# Side-chain requirements of a minibinder against a DUF4258 domain-containing protein

The surface that the binder covers on the DUF4258 domain-containing protein, from the Terrabacteria group, is formed by helices and loops in which acidic side chains lie among small and hydrophobic ones. The binder is a helical chain of 84 residues. All complexes described here are modelled, and all binding outcomes are predictions rather than measurements.

Target sequence: MSEGPDYAELRRIFEAKQYVLTAHASSRAIERDIDDFEIEEAVLAGSVIEDYPDDKYSPSCLILGRTRRGRILHVHLCYPPTVKVITVYEPSPDEWESDLKTRKS

Starting binder: NKLEKLDKKLDKAMDMIDEFEKKNGSVDEEQLKAFIIILRLILRKFRSIEEETSREQRELMKKKIKKFKKKIKKEMKKQKKKKQ

The predicted pose of the binder on its target:
């Protein structure tokens, strides 16, 4: 329950548009036709489904969220206060169970 | 006014990517990163003024943005081939 980022601070950062996208995340977003507003909507309406406190460069987490138009996104981002979006994608049923929160092995 | 500024930025960006492609056959990695940032900024600005813009103007701008995005995606595919 105490694991993961301070979600209240995460929400404030996204509401203030104080997050950034890595070069990798920007490229993936363009490839997948995901715009910045969709990322914001998914993070603000979503929840953390995986936590990576020991991620290679910075603690990070994976968020599952639904955009206003109903698109389901996974957003991988670093913990507050330096929130960087590492990548973004629509979860594939080939890799995720029907709940889109549980990895298939 | 705001739409005219955005239209000019979009035209300039598309001309620049065409010039780099014509001169060198492709854009380099740093140029591509810059064009991706420009596209994201154009999209954010367009979405912010969209309600103040006529339907006809919105559709014309959407077509131009789609064209610019397609040019960027083409360059991204070229970058993948170079790495392989």
């Amino acid at each position: 329950m105490s694991e993961g980022p301070d979600y209240a601070e995460l929400r404030r950062i996204f509401e203030a548009k104080q997050y950034v996208l890595t070069a990798h995340a920007s490229s993936r977003a363009i490839e997948r036709d995901i715009d910045d507003f969709e990322i914001e909507e998914a993070v603000l309406a979503g929840s953390v489904i995986e936590d990576y406190p020991d991620d290679k460069y910075s603690p990070s987490c994976l968020i599952l969220g639904r955009t206003r138009r109903g698109r389901i996104l996974h957003v991988h981002l670093c913990y507050p206060p330096t929130v960087k979006v590492i990548t973004v994608y629509e979860p594939s049923p080939d890799e995720w169970e029907s709940d889109l929160k549980t990895r298939k092995s | 006014n705001k739409l005219e500024k955005l239209d000019k930025k979009l035209d300039k960006a598309m001309d620049m990517i065409d010039e780099f492609e014509k001169k060198n056959g492709s854009v380099d990695e740093e140029q591509l990163k810059a064009f991706i940032i420009i596209l994201r900024l154009i999209l954010r600005k367009f979405r912010s003024i969209e309600e103040e813009t006529s339907r006809e103007q919105r559709e014309l701008m959407k077509k131009k943005i789609k064209k610019f995005k397609k040019k960027i995606k083409k360059e991204m595919k070229k970058q993948k081939k170079k790495k392989q």

Initially, binder helix 2 presents Ile36, Leu39, Arg40, Arg44 and Arg47 to the target, while helix 3 presents Lys69, Lys73, Met76 and Lys80. Each variant is made from, and compared with, the best binder so far, termed the parent sequence.

## Variant 1

Ala13→Ser/Lys33→Met/Ser48→Asp/Ile72→Val gives a predicted gain in affinity. On helix 2, Met33 rests against target Ala23, which lysine only grazes, and Asp48 makes a new contact with target Phe37. Binder Arg40 also settles against target Ser26. Position 13 stays off the interface and position 72 at its edge. Improved packing may explain the gain, although no mutation is isolated. All four are carried forward.

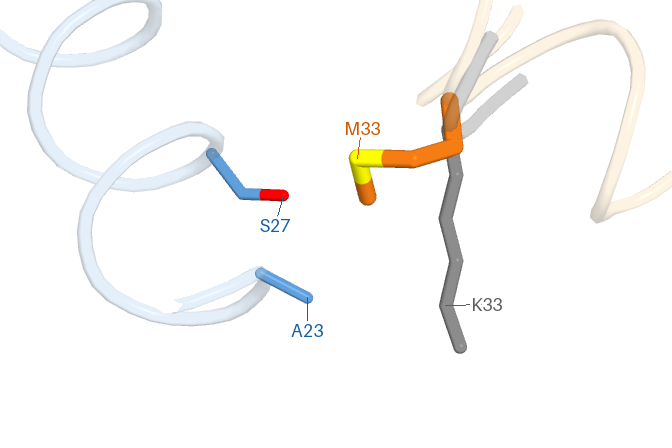
Lys33→Met beside target Ala23 and Ser27, with the old side chain gray, the new one orange and target residues blue. The close-ups each come from a single predicted structure, whose polar contacts are dashed; the text goes by what most predictions agree on, which may be fewer bonds.

## Variant 2

For Ile36→Lys/Arg44→Lys/Asp48→Tyr/Lys69→Glu, the predicted consequence for binding is a large loss. No reliable complex emerges. In the parent sequence, which is retained, Lys69 forms a salt bridge with target Asp33, so glutamate there plausibly turns attraction into repulsion.

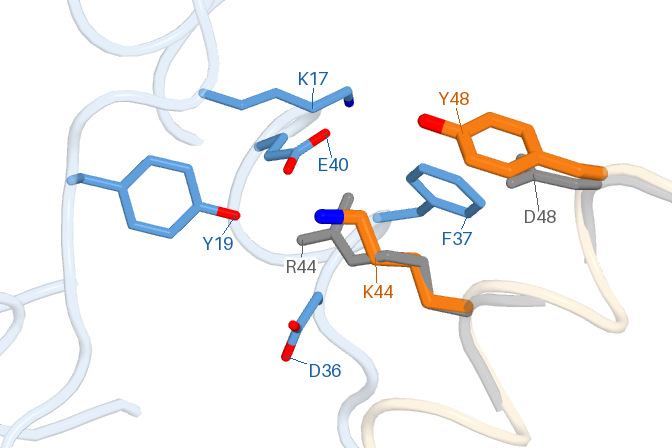
Arg44→Lys and Asp48→Tyr, laid onto the parent pose, near target Asp36, Phe37 and Glu40.

## Variant 3

The Leu39→Tyr/Arg44→Glu/Arg47→Pro/Met76→Tyr variant is predicted to bind far less tightly than the parent sequence. Its placement is uncertain. Glutamate would face target Asp36 and Glu40, proline may distort helix 2, and the tyrosines could crowd target Ile30.

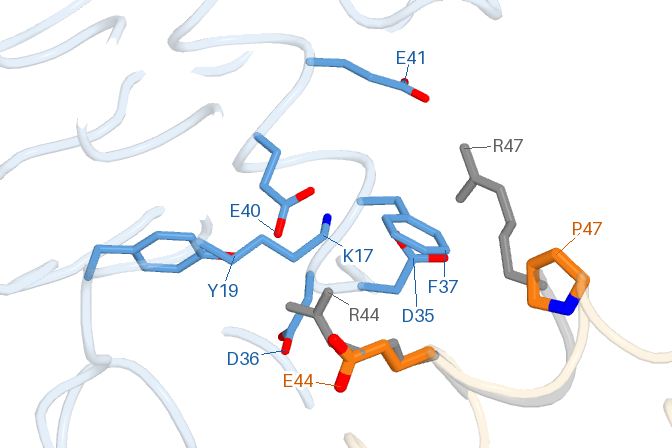
Arg44→Glu and Arg47→Pro, laid onto the parent pose, near target Asp35, Asp36 and Glu40.

## Variant 4

Arg47→Met/Lys69→Tyr shows a large loss in computed affinity. The mutations remove the charges that pair position 47 with target Asp35 and Glu41, and position 69 with target Asp33. Either change could underlie the lack of a well-defined complex.

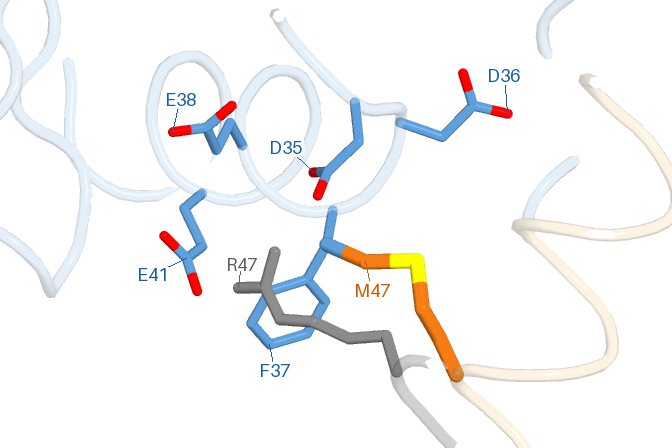
Arg47→Met beside target Asp35, Phe37 and Glu41.

## Variant 5

The expected effect of Met33→Phe/Arg44→Lys/Arg47→Leu/Lys69→Arg on binding is a large loss. Positions 44 and 69 remain positive, yet the binder cannot be placed reliably. Altered side-chain shape may matter, including the bulk of phenylalanine beside target Ala23.

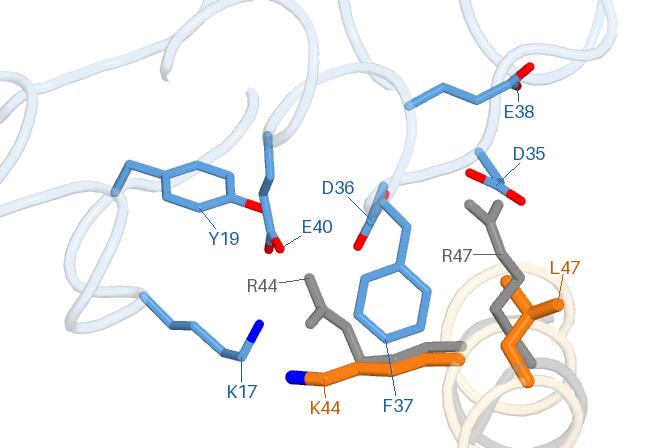
Arg44→Lys and Arg47→Leu, superposed on the parent pose, near target Asp35, Asp36 and Phe37.

## Variant 6

With Arg40→Tyr/Met76→Ile, the modelled complex is far weaker, and its geometry is unresolved. In the parent sequence, Arg40 lies against target Leu21, hydrogen-bonds to Ser26 and pairs with Asp36, a combination that uncharged tyrosine cannot reproduce. Branched isoleucine may also fit less well than flexible Met76 across target Ser27, Ile30 and Glu31.

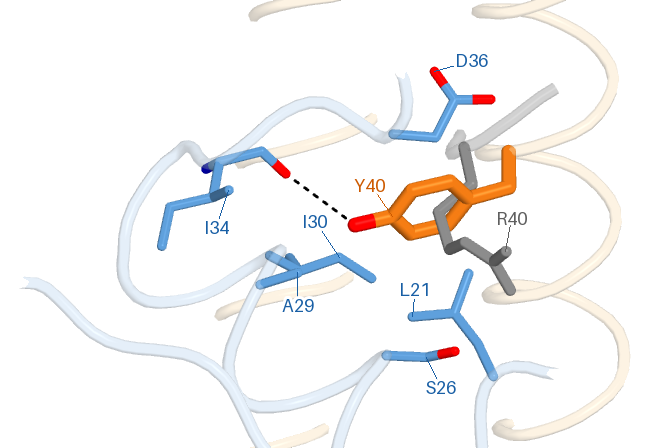
Arg40→Tyr among target Leu21, Ser26 and Asp36.

## Variant 7

Ile36→Val/Arg40→Gln/Asp48→Ile/Lys80→Phe gives a large drop in predicted affinity. No dependable pose is found. Neutral residues at positions 40 and 80 cannot keep the salt bridges to target Asp36 and Glu31, which probably contributes.

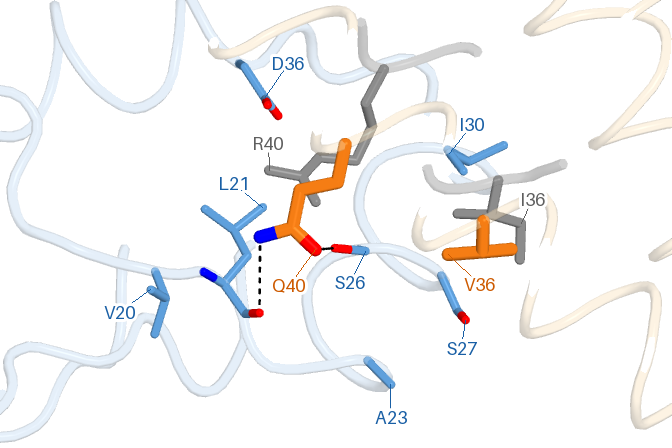
Arg40→Gln and Ile36→Val near target Leu21, Ser26 and Asp36.

## Variant 8

For Arg44→Tyr/Arg47→Met/Lys73→Met/Lys80→Ala, the computed consequence is a large loss of binding. Both contacting helices give up positive charge, including the lysines paired with target Asp33 and Glu31. Poorer complementarity to the acidic surface may explain why no clear pose results.

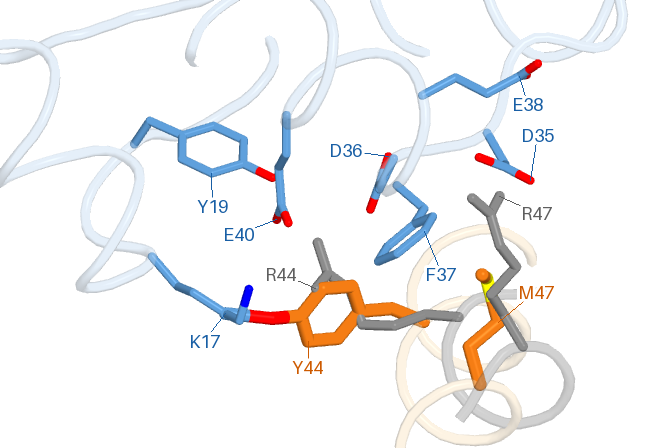
Arg44→Tyr and Arg47→Met near target Asp35, Phe37 and Glu40.

## Variant 9

The Leu43→Phe/Arg44→Lys/Asp48→Asn/Lys80→Leu variant is expected to bind much less tightly. Leu80 cannot form the salt bridge to target Glu31, and Phe43 adds bulk where leucine has no stable target contact. Without a trustworthy complex, the cause remains open.

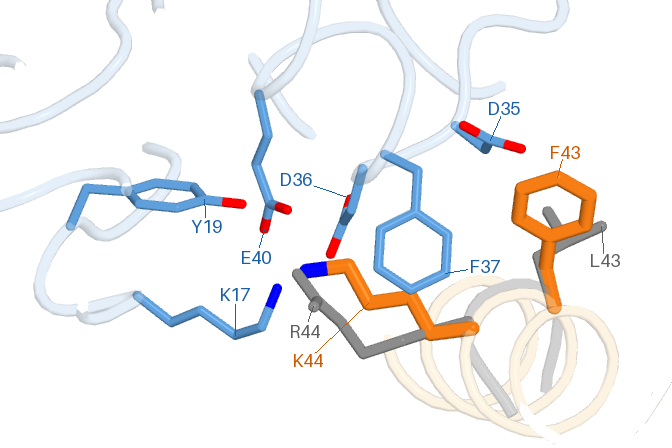
Arg44→Lys and Leu43→Phe, superposed on the parent pose, near target Asp35, Asp36 and Phe37.

## Variant 10

Arg47→His/Glu51→Ser yields a gain in predicted affinity. On helix 2, His47 keeps the contact with target Phe37 but gives up the salt bridges to Asp35 and Glu41, which therefore appear dispensable. Position 51 has no lasting target contact before or after, while binder Arg44 shifts its packing from target Phe37 to Lys17. The histidine ring may suit its aromatic neighbour, or removing Glu51 may ease repulsion from the acidic surface. Both mutations enter the parent sequence.

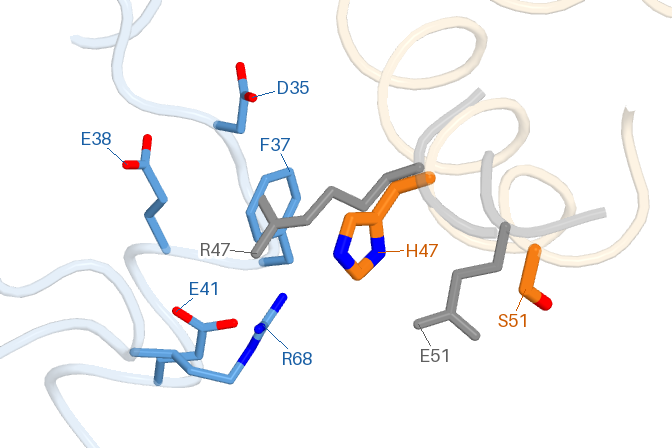
Arg47→His and Glu51→Ser with target Asp35, Phe37 and Glu41.

## Variant 11

The predicted effect of Ile36→Glu/Arg40→Val/Arg44→Met/Met76→Lys on binding is a large loss. The binder adopts another pose, in which none of these positions holds a target contact. Placing charges at hydrophobic positions that face target Ser26 and Ile30 may compound the removal of Arg40.

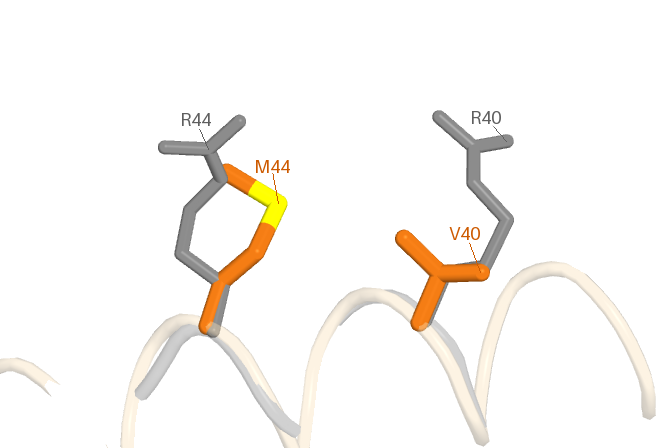
Arg44→Met and Arg40→Val, with the parent binder laid onto the new pose and no target residue close enough to draw.

## Variant 12

The Glu19→Lys/Arg44→Gln variant is predicted to bind about as tightly as the parent sequence, which is retained. Arg44 hydrogen-bonds to target Tyr19 and pairs with Asp36 and Glu40, whereas Gln44 hydrogen-bonds to the backbone of target Phe37. That bond, with relief of repulsion from target Lys17, may offset the lost interactions. Position 19, on helix 1, stays off the interface. The earlier losses thus cannot simply be assigned to the absence of Arg44.

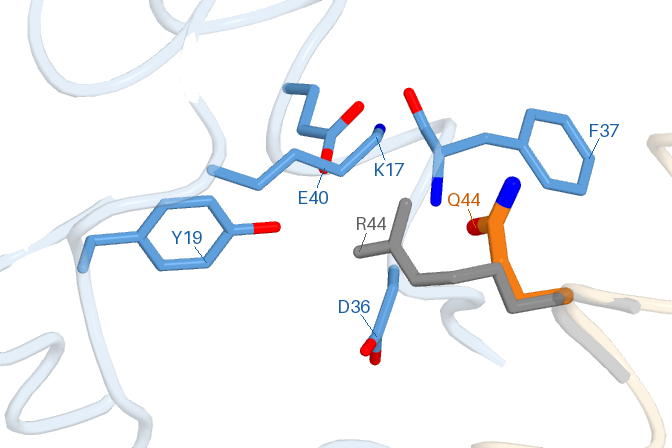
Arg44→Gln among target Lys17, Tyr19, Asp36, Phe37 and Glu40.

## Variant 13

Arg40→Gln/Lys80→Asn produces a large loss in modelled affinity. Both replacements are polar, yet no credible complex forms. This suggests that neutral amides cannot replace the charge or reach directed at target Asp36, Glu31 or both.

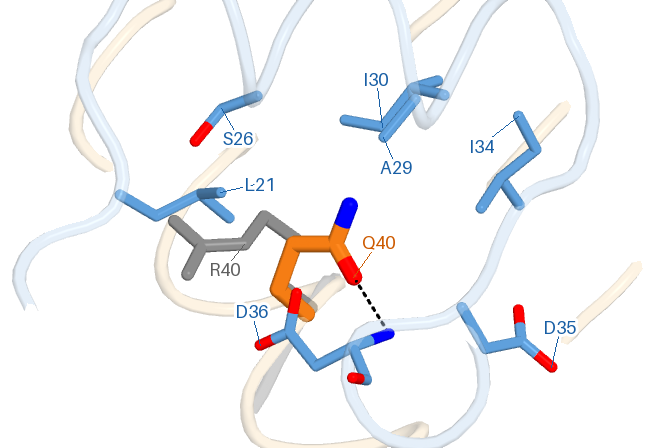
Arg40→Gln beside target Leu21, Ser26 and Asp36.

## Variant 14

For Arg40→Ser/Leu43→His/His47→Met/Lys73→Asn, the expected consequence is a large loss of binding. The pose changes, leaving all four positions without stable target contacts. Serine and asparagine probably lack the length and charge with which Arg40 and Lys73 engage target Asp36 and Asp33.

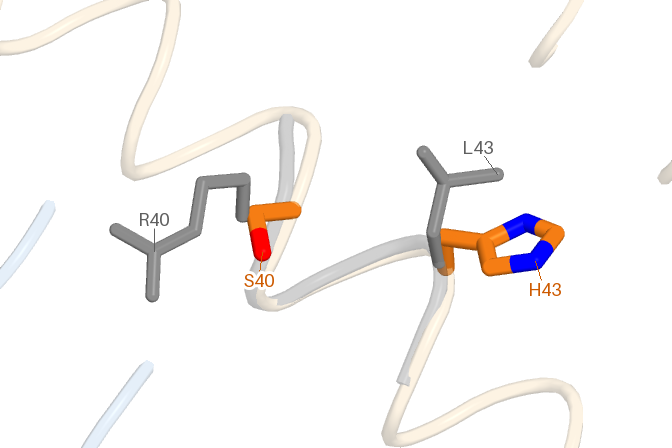
Arg40→Ser and Leu43→His, with the parent binder laid onto the new pose and no target residue in range.

## Variant 15

With Phe20→Leu/Met33→Gln/Ile37→Asp/Leu43→Pro, the complex is predicted to be far weaker. The contacts explain little: Gln33 still meets target Ala23, position 43 remains marginal, and positions 20 and 37 stay off the interface. Proline within helix 2, or altered hydrophobic packing, may instead destabilize the binder itself.

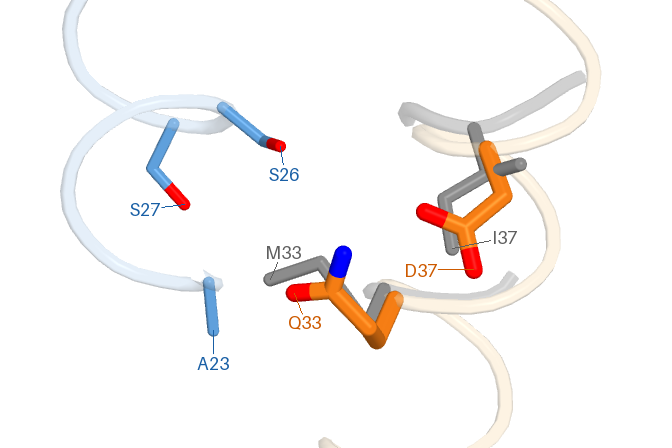
Met33→Gln and Ile37→Asp near target Ala23, Ser26 and Ser27.

## Variant 16

Arg40→Val/Leu43→His/Arg44→Ile/Met76→Pro shows a large fall in computed affinity. The binder sits differently, with the mutated positions disengaged. Valine cannot supply the polar interactions of Arg40, and proline may both disturb helix 3 and forfeit its packing around target Ile30.

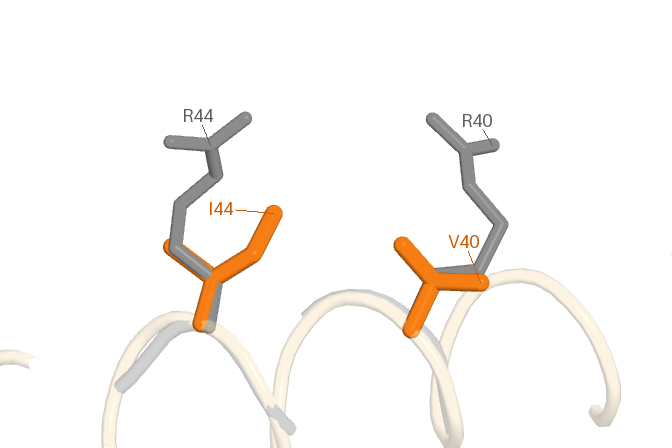
Arg44→Ile and Arg40→Val, with the parent binder superposed on the new pose and no target residue near enough to show.

## Variant 17

The modelled effect of Ile36→Val/Leu39→Phe/Arg40→Phe/Lys69→Ile on binding is a large loss. All four positions lose their target contacts in an altered pose. Hydrophobic side chains here seem unable to compensate for the missing salt bridges to target Asp36 and Asp33.

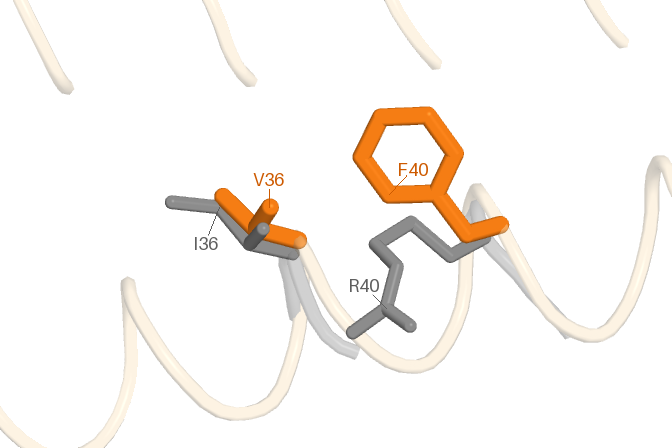
Arg40→Phe and Ile36→Val, with the parent binder superposed on the new pose and no target residue in range.

## The resulting design and the preferences of the target

The best design is variant 10, which carries Ala13→Ser/Lys33→Met/Arg47→His/Ser48→Asp/Glu51→Ser/Ile72→Val relative to the start. It is predicted to bind far better than the starting binder, through a confidently modelled interface.

Final binder: NKLEKLDKKLDKSMDMIDEFEKKNGSVDEEQLMAFIIILRLILRKFHDIESETSREQRELMKKKIKKFKKKVKKEMKKQKKKKQ

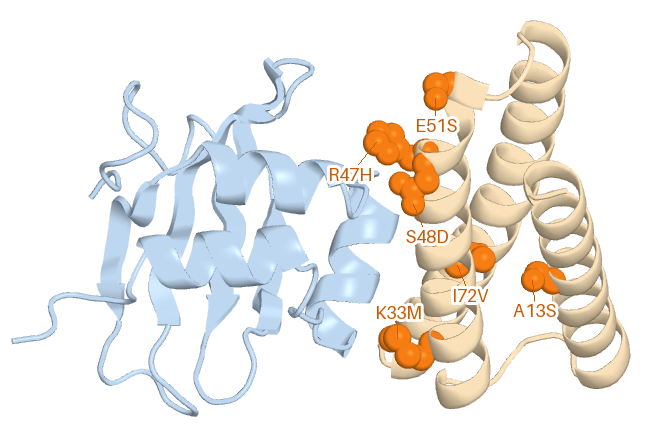
The final complex, with the target pale blue, the binder pale orange and side chains that differ from the start as orange spheres.

The predictions favor long, positive side chains at particular sites: binder Arg40 against target Leu21, Ser26 and Asp36, and binder Lys69, Lys73 and Lys80 along target Asp33 and Glu31. Every variant replacing one of these loses heavily in predicted binding, although always with other mutations present. The evidence recurs most often for Arg40.

They also favor hydrophobic packing along the target helix, with binder Met33 on target Ala23, Ile36 on target Ser26, and Leu39 and Met76 around target Ile30. Charge appears less important near target Phe37, where binder position 47 does well as histidine, alongside Ser51, and position 44 accepts glutamine as well as arginine.

The changes to avoid, as judged from combined mutations, are prolines in the contacting helices, acidic residues directly opposite target carboxylates, charges at positions 36 and 76, and neutral replacements for Arg40 or the interface lysines of helix 3.